The target, the Obg domain of the GTPase Obg from Gloeobacter violaceus: MQFIDRSEIEVEGGRGGDGMVAYRREKYVPAGGPAGGDGGHGGAVVLEATANLQTLLDFKYRHRFEADDGTKGGPKNLTGAKGKDLVIAVPCGTVVQDAVTGETIGDLTEPGQRLVVAVGGRGGHGNTHFASNQNRAPDYATEGRLGQQRKLLLELKLL

The starting binder, a nanobody (VHH) of 124 residues: DVQLVESGGGLVHPGGSLRLSCAASGRTFSIYYMGWFRQAPGKDREFVAAIRSRDGKTYYADSVQGRFTISRDNDKNSVYLQMNSLKPEDTAVYYCAAAERRGVIDSAGQYDYWGRGTQVTVSS

Predicted complex (target, then binder):
């Protein structure tokens, strides 16, 4: 059985969904007020410790992980759906460092312990968010934010 | 639902170049990644390169970084692999693959659809 105690992986949280520009449709009114909803939050990449793994061998061929994006905001002020998190199993005893900065991000010691390693991006705001007395029907929305991108060093500690 | 057809394989000398093509047809609007894997005799299938459909971001295995370039033509639903500076170690059957979901880009299990493969042989 091959034993691997170090691996580098790339992780990316999901992008936030864009906000929407939409307007209420009202009979006999040419210009309705704003009705565009916000985009959904992107999903996170999460490591989870398990007693069922004893080595980092699973990462010999799996190096690049991306969580789901949030969805775009909808009409009638509907908020977009949050992106699904990506949960990645690692052995208990895995230490996680940012491979670029050298910073220790966490230490996964007990089964079921979780560590968020890349956060998702925030959703953008729909045009309803920008309404004011000075701008009662805004014609713009903002884009969702990118998720966090990281390169990680995973290291299995001997107990 | 999605069919993938590779072409462009062949025999080349070390240091030579080949360009692989993969044409996708069927329900291609749902494809999130397209990419290439290869398998040499007696070895595991390994990731080569992928491109993300939404924004064209590219991913490469370390063994081909700087020598291979993946690209796509959205109008033709096709991806290409330009392989330069070929080495005998690049000899393999090359498979086009497509995935309908985000996840693990360099895992074969991520990919839902596969082509039949095209042989690339790098020999003196």
């Amino acid at each position: 059985m091959q034993f691997i105690d170090r691996s580098e992986i790339e992780v990316e949280g999901g992008r936030g969904g864009d906000g929407m520009v939409a307007y209420r449709r009202e009979k006999y009114v040419p210009a309705g007020g704003p009705a565009g909803g916000d985009g959904g939050h992107g999903g996170a990449v999460v490591l989870e410790a398990t007693a069922n793994l004893q080595t980092l061998l699973d990462f010999k061929y799996r190096h690049r992980f991306e969580a789901d994006d949030g969805t775009k905001g909808g009409p009638k002020n509907l908020t977009g759906a949050k992106g699904k998190d990506l949960v990645i199993a690692v052995p208990c005893g895995t230490v996680v460092q940012d491979a670029v900065t050298g910073e220790t991000i966490g230490d996964l010691t007990e089964p079921g312990q979780r560590l968020v390693v890349a956060v998702g991006g925030r959703g953008g705001h729909g045009n309803t968010h920008f309404a004011s007395n000075q701008n009662r029907a805004p014609d713009y929305a903002t884009e969702g934010r990118l998720g966090q991108q990281r390169k990680l060093l995973l290291e299995l500690k001997l107990l | 639902d999605v069919q993938l057809v590779e072409s462009g394989g062949g025999l080349v000398h070390p240091g030579g170049s080949l360009r692989l093509s993969c044409a996708a047809s069927g329900r291609t609007f749902s494809i999130y990644y397209m990419g290439w894997f290869r398998q040499a005799p007696g070895k595991d299938r390994e990731f080569v390169a992928a491109i993300r459909s939404r924004d064209g971001k590219t991913y490469y295995a370390d063994s081909v970084q700087g020598r291979f370039t993946i690209s796509r033509d959205n109008d033709k639903n096709s991806v290409y692999l330009q392989m330069n500076s070929l080495k005998p170690e690049d000899t393999a059957v090359y498979y086009c693959a497509a995935a309908e979901r985000r996840g693990v880009i360099d895992s074969a299990g991520q990919y839902d659809y596969w082509g039949r493969g095209t042989q690339v042989t790098v020999s003196s």

The binding site centred on the target's stretch from Tyr61 to Asp69, where a strand (Arg64, Phe65 and Glu66) runs between loops, with Glu12 nearby. Residues are numbered sequentially along each chain, without an antibody numbering scheme. Nothing was measured in a laboratory: every structure and outcome here is a computational prediction.

In the starting design, the binder's CDR3 loop lay along that strand, with Gly103 and Ile105 forming backbone hydrogen bonds to the target's Glu66 and Arg64, respectively. Around this pairing, opposite charges met. The binder's Arg52, Lys57 and Arg102 faced the target's acidic patch of Glu12, Glu66 and Asp69, while the binder's Asp106 faced the basic Arg62 and Arg64. Each mutant was made from the best design so far, called the baseline, and compared with it.

## Mutant 1: I105V

The edit I105V, in CDR3, was predicted to improve binding. Like the isoleucine before it, Val105 paired its backbone with that of the target's Arg64 and rested against Arg64 and Glu66. Valine is smaller by a methylene group but keeps the β-branching that suits an extended strand. The unchanged contacts did not explain the gain. This mutant became the baseline.

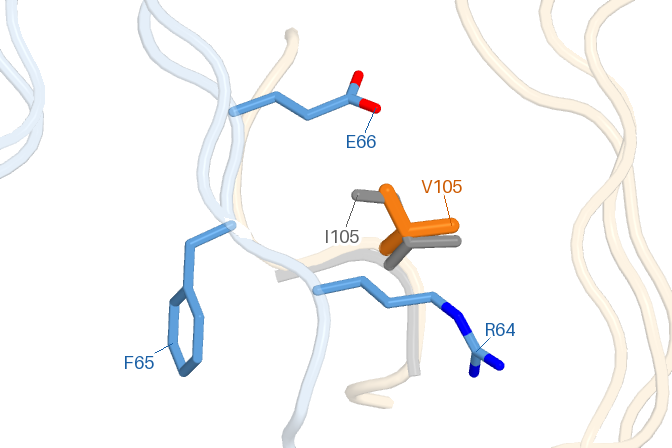
The edit I105V, with the old side chain in gray, the new one in orange, and the target's Arg64, Phe65 and Glu66 in blue. Only one of the repeated predictions is pictured each time, with dashes for its possible hydrogen bonds; only those that persist from model to model count as bonds in the text.

## Mutant 2: V104A

With V104A, one position earlier in CDR3, the modelled interface deteriorated sharply. Val104 had nestled against the target's Arg62 and Phe65, whereas alanine reached only Phe65. The binder's Tyr32 also lost its hydrogen bond to the target's Asp69, and its Arg102 lost a salt bridge to Glu12, although its Asp106 gained contact with His63. A lone methyl group probably covered too little of the nonpolar surface offered by the phenyl ring and the arginine's stalk. Val104 stayed.

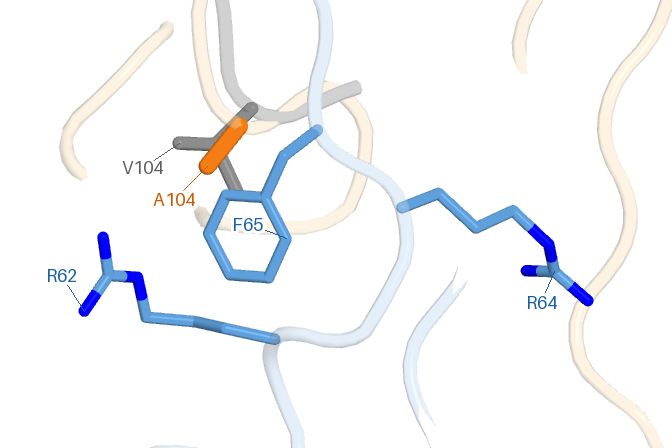
The edit V104A beside the target's Arg62, Arg64 and Phe65.

## Mutant 3: D106S

D106S, which removed a negative charge from CDR3, was expected to hurt badly. Asp106 had lain against the target's Arg62 and Arg64, forming a salt bridge with Arg64 and a hydrogen bond to the backbone of His63. The serine mutant could not be placed reliably on the target, so its contacts were unknown. A short, neutral side chain was plausibly a poor substitute for a carboxylate in such basic surroundings, and the edit was dropped.

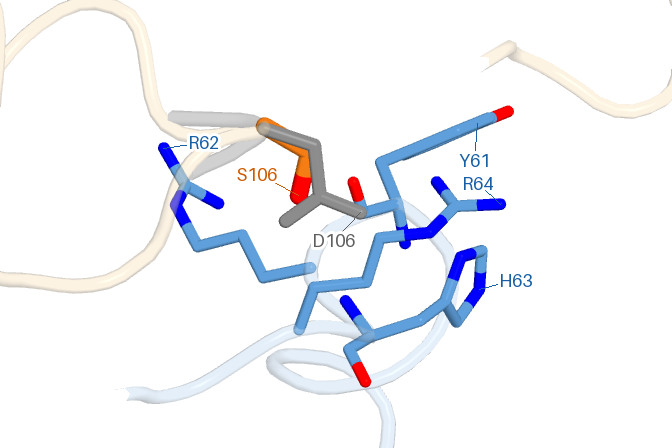
The D106S mutant laid onto the baseline's pose, with the target's Tyr61, Arg62, His63 and Arg64.

## Mutant 4: G103P

The CDR3 edit G103P was predicted to impair binding severely. Gly103 had made a backbone hydrogen bond with the target's Glu66, and with proline there, no trustworthy arrangement of the complex emerged. Proline has no amide hydrogen to donate and its ring restricts the backbone, either of which could have disrupted pairing with the strand. The baseline kept its glycine.

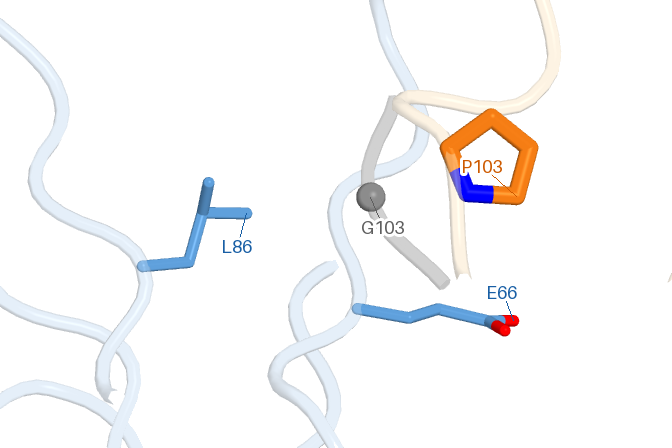
The G103P mutant superimposed on the baseline's pose, near the target's Glu66 and Leu86.

## Mutant 5: Y33K

In CDR1, Y33K was expected to hurt. Tyr33 had leaned on the target's Glu66 and hydrogen-bonded to it, while Lys33 found no lasting partner on the target. A lysine near a glutamate looks attractive on paper, but the rigid ring probably held its hydroxyl in place in a way that a flexible chain could not match. Tyr33 was retained.

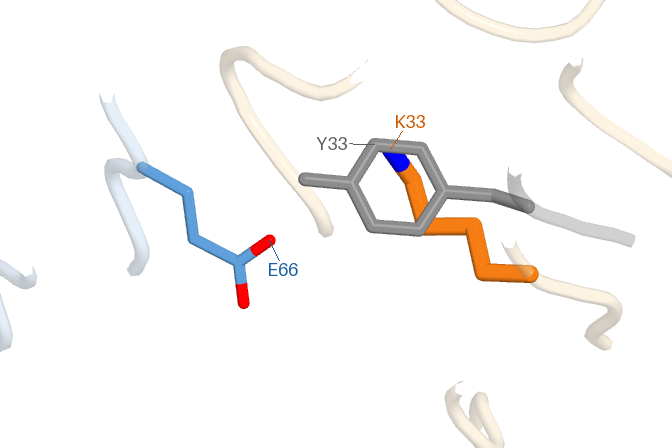
The edit Y33K and the target's Glu66.

## Mutant 6: S107F

With S107F, further along CDR3, the modelled interface improved. Serine had already touched the target's Arg62, and phenylalanine did the same with a much broader surface. An aromatic face can interact favorably with arginine's guanidinium group, so a cation–π interaction was a possible contributor. Elsewhere, the binder's framework residue Asp44 gained a hydrogen bond to the target's Tyr61, and the binder's Asp106 gained packing and a hydrogen bond with His63. The baseline now carried I105V+S107F.

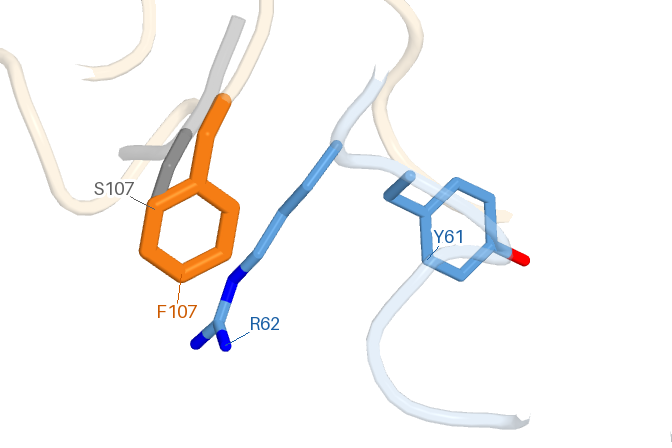
The edit S107F with the target's Tyr61 and Arg62.

## Mutant 7: G103Y

G103Y placed an aromatic side chain in CDR3 and was predicted to impair binding greatly. Tyr103 preserved the backbone bond to the target's Glu66, added a hydrogen bond to Asp68, and lay against Asp68 and Leu86. However, Glu66 lost its packing with the binder's Tyr33 and its salt bridge with the binder's Arg102. The new contacts may have come at the cost of crowding the centre of the interface or straining a backbone suited to glycine. The edit was not kept.

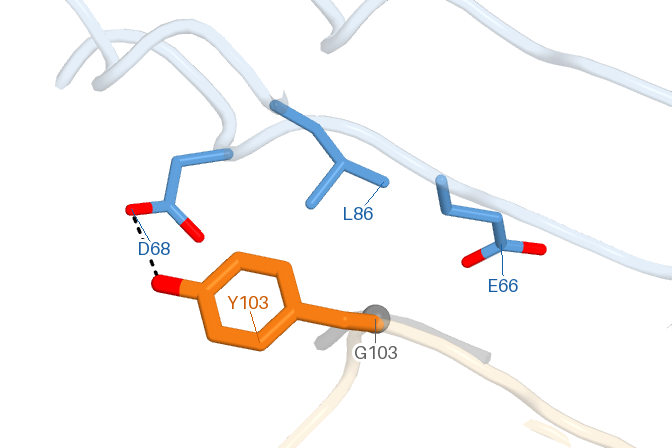
The edit G103Y among the target's Glu66, Asp68 and Leu86.

## Mutant 8: R52K

The charge-preserving edit R52K, in CDR2, was expected to hurt. Arg52 had formed salt bridges with the target's Glu12 and Glu66. Lysine sat against Glu66 and paired with Glu66 and Asp69, letting go of Glu12.

The change spread through the binder. Arg102 lost its salt bridge to the target's Glu66 and its hydrogen bond to the Ala67 backbone, while picking up contact with Asp68. The target's Arg64 lost its packing with the binder's Val105 but gained a salt bridge with the binder's Asp62. Arginine's broad guanidinium group apparently organized this acidic patch better than lysine's compact amine, and Arg52 stayed.

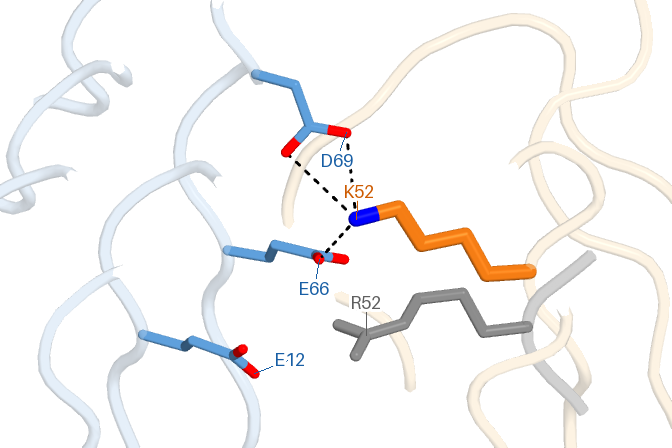
The edit R52K with the target's Glu12, Glu66 and Asp69.

## Mutant 9: V104A with Phe107 present

V104A was tried again, now on the I105V+S107F baseline, and the modelled interface deteriorated steeply. This time alanine touched the target's Arg62 and Phe65 just as valine had, so no missing partner accounted for the result. Taken together, the alanine mutants suggested that how fully the side chain filled this spot mattered more than which residues it touched. The baseline was unchanged.

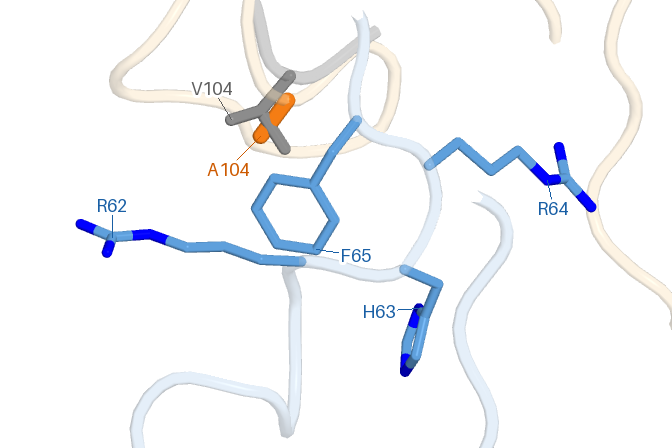
The edit V104A alongside the target's Arg62, His63, Arg64 and Phe65.

## Mutant 10: Q110D

Q110D, late in CDR3, was predicted to impair binding strongly. Neither glutamine nor aspartate made a persistent contact with the target. The binder's Arg102 lost its salt bridge to the target's Glu66 and gained contact with Asp68. The added charge may have altered the loop's shape, but the contacts gave no clear account of so large an effect. Gln110 remained.

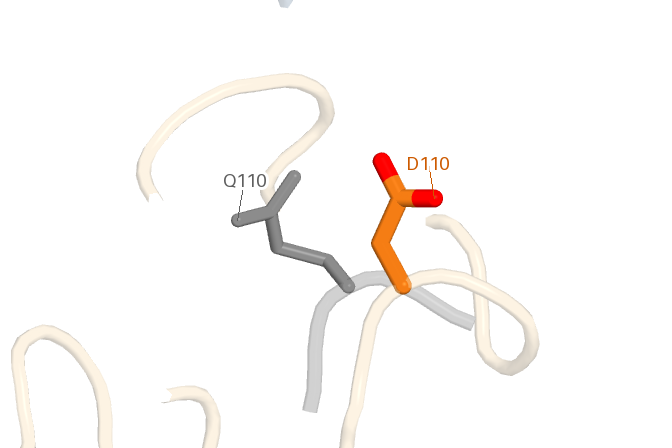
The edit Q110D, with no target residue near enough to be drawn.

## Mutant 11: F107L

F107L exchanged the aromatic ring at this CDR3 position for a branched aliphatic group and was expected to hurt a great deal. Leucine still met the target's Arg62, but the hydrogen bond from the binder's Asp44 to the target's Tyr61 disappeared. Hydrophobic character alone seemed unable to replace a flat ring beside the arginine. Phe107 was retained.

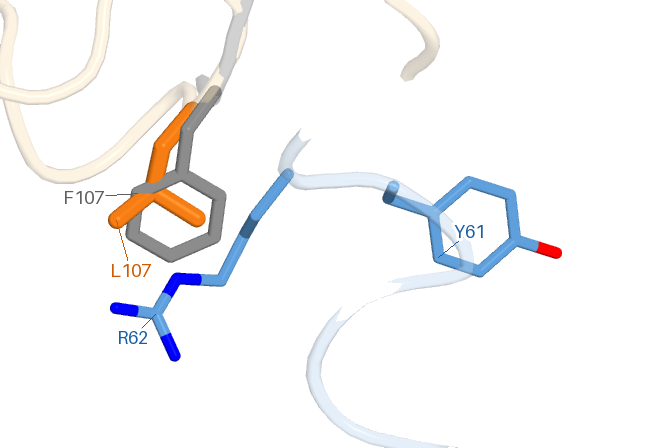
The edit F107L next to the target's Tyr61 and Arg62.

## Mutant 12: G103R

When G103R added a long, basic side chain to CDR3, the modelled interface deteriorated severely. Arg103 kept the backbone bond to the target's Glu66 and also reached Leu86, so the contacts did not explain the decline. Since proline, tyrosine and arginine all fared poorly despite their different chemistry, the position probably depended on glycine's small size or backbone freedom. The edit was discarded.

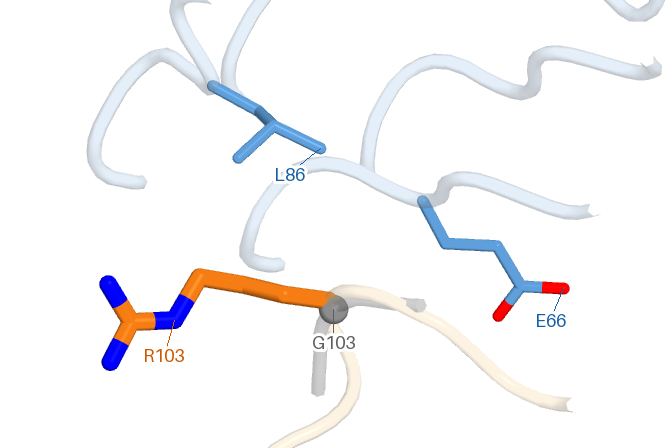
The edit G103R with the target's Glu66 and Leu86.

## Mutant 13: F107M

The edit F107M, in CDR3, was predicted to impair binding by a wide margin. Methionine maintained contact with the target's Arg62, and the binder's Arg102 gained contact with Ala67 and Asp68. However, the binder's Asp44 and Asp106 lost the hydrogen bonds to the target's Tyr61 and His63 that had arrived with phenylalanine. A flexible chain of similar bulk apparently could not stand in for the ring, so the baseline held.

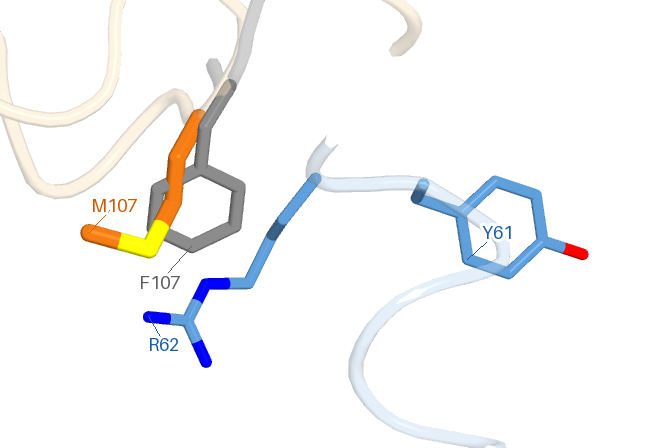
The edit F107M near the target's Tyr61 and Arg62.

## Mutant 14: V104W

V104W, which enlarged a side chain in the middle of CDR3, was expected to hurt severely. Valine had fitted against the target's Arg62 and Phe65, but the tryptophan mutant's position on the target was too uncertain for contacts to be read. The indole may have been too bulky to let the neighboring backbones pair. With alanine also disfavored, the space appeared to suit an intermediate size, and Val104 stayed.

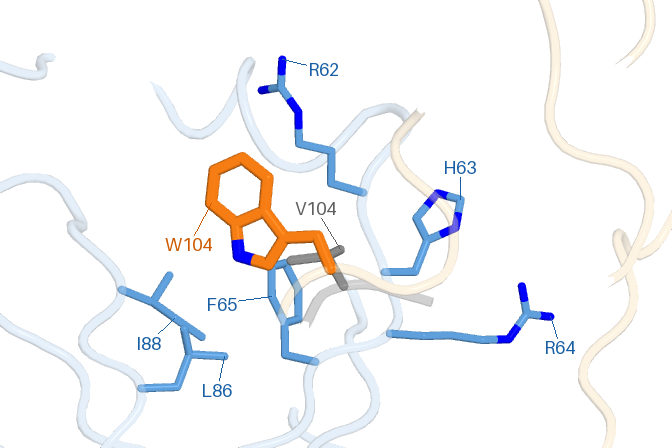
The V104W mutant laid onto the baseline's pose, with the target's Arg62, His63, Arg64, Phe65, Leu86 and Ile88.

## Mutant 15: F107N

With F107N, which put a small polar amide in CDR3, the modelled interface deteriorated greatly. Asparagine still touched the target's Arg62 and no contact changed elsewhere, so the contacts offered no explanation. The hydrogen bonds lost with leucine and methionine therefore could not be the whole story at this position. What all these replacements lacked was an aromatic ring, making that the likeliest common cause. Phe107 remained.

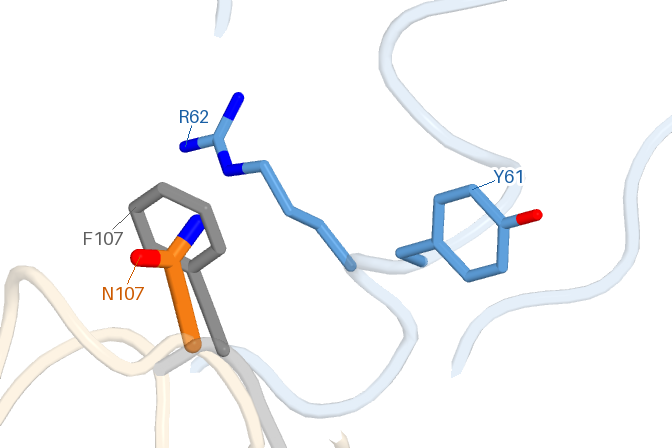
The edit F107N beside the target's Tyr61 and Arg62.

## Mutant 16: R101K

The CDR3 edit R101K left predicted binding about the same. Arg101 had sat close to the target's Lys84, a like charge, whereas Lys101 made no consistent contact with the target. Ending that close approach brought no evident benefit, which suggested that it had cost little. The edit was not carried forward.

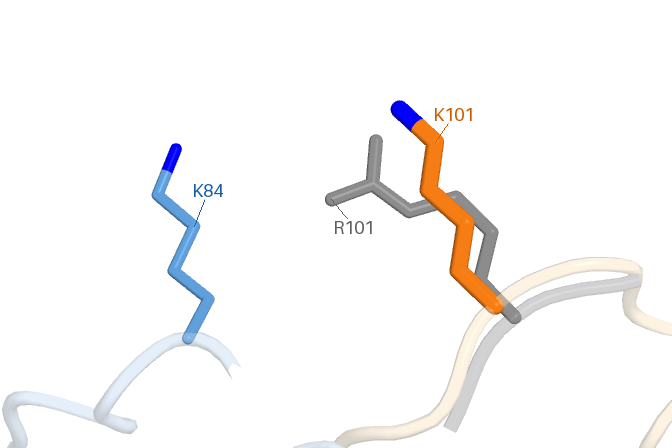
The edit R101K and the target's Lys84.

## The final design

The best design overall was I105V+S107F: DVQLVESGGGLVHPGGSLRLSCAASGRTFSIYYMGWFRQAPGKDREFVAAIRSRDGKTYYADSVQGRFTISRDNDKNSVYLQMNSLKPEDTAVYYCAAAERRGVVDFAGQYDYWGRGTQVTVSS

It was predicted to bind far better than the starting nanobody, although confidence in its modelled interface was only moderate.

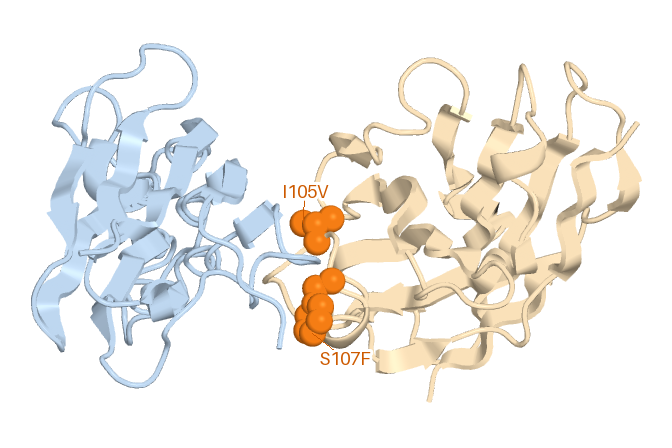
The whole final complex, with the target in pale blue, the binder in pale orange, and the side chains changed by I105V+S107F as orange spheres.

## What this target wants from a binder

The predictions favored a CDR3 that paired its backbone with the target's strand from Arg64 to Glu66. On the binder, that meant glycine at 103, a medium-sized nonpolar valine at 104 against the target's Arg62 and Phe65, and valine in preference to isoleucine at 105. They also favored an acidic Asp106 beside the target's Arg62, His63 and Arg64, and an aromatic Phe107 against Arg62.

At the target's acidic patch of Glu12, Glu66 and Asp69, the binder's Tyr33 and Arg52 were each preferred to lysine, suggesting that shape and hydrogen-bond geometry mattered beyond charge. The binder's Lys57, Tyr59 and Arg102 also engaged this patch in the final model, though they were never edited.

The predictions argued against replacing Gly103, shrinking or greatly enlarging Val104, trading Asp106 for serine, or removing the ring at 107. They also disfavored aspartate at 110, even though that position made no steady contact with the target, while position 101 tolerated either arginine or lysine.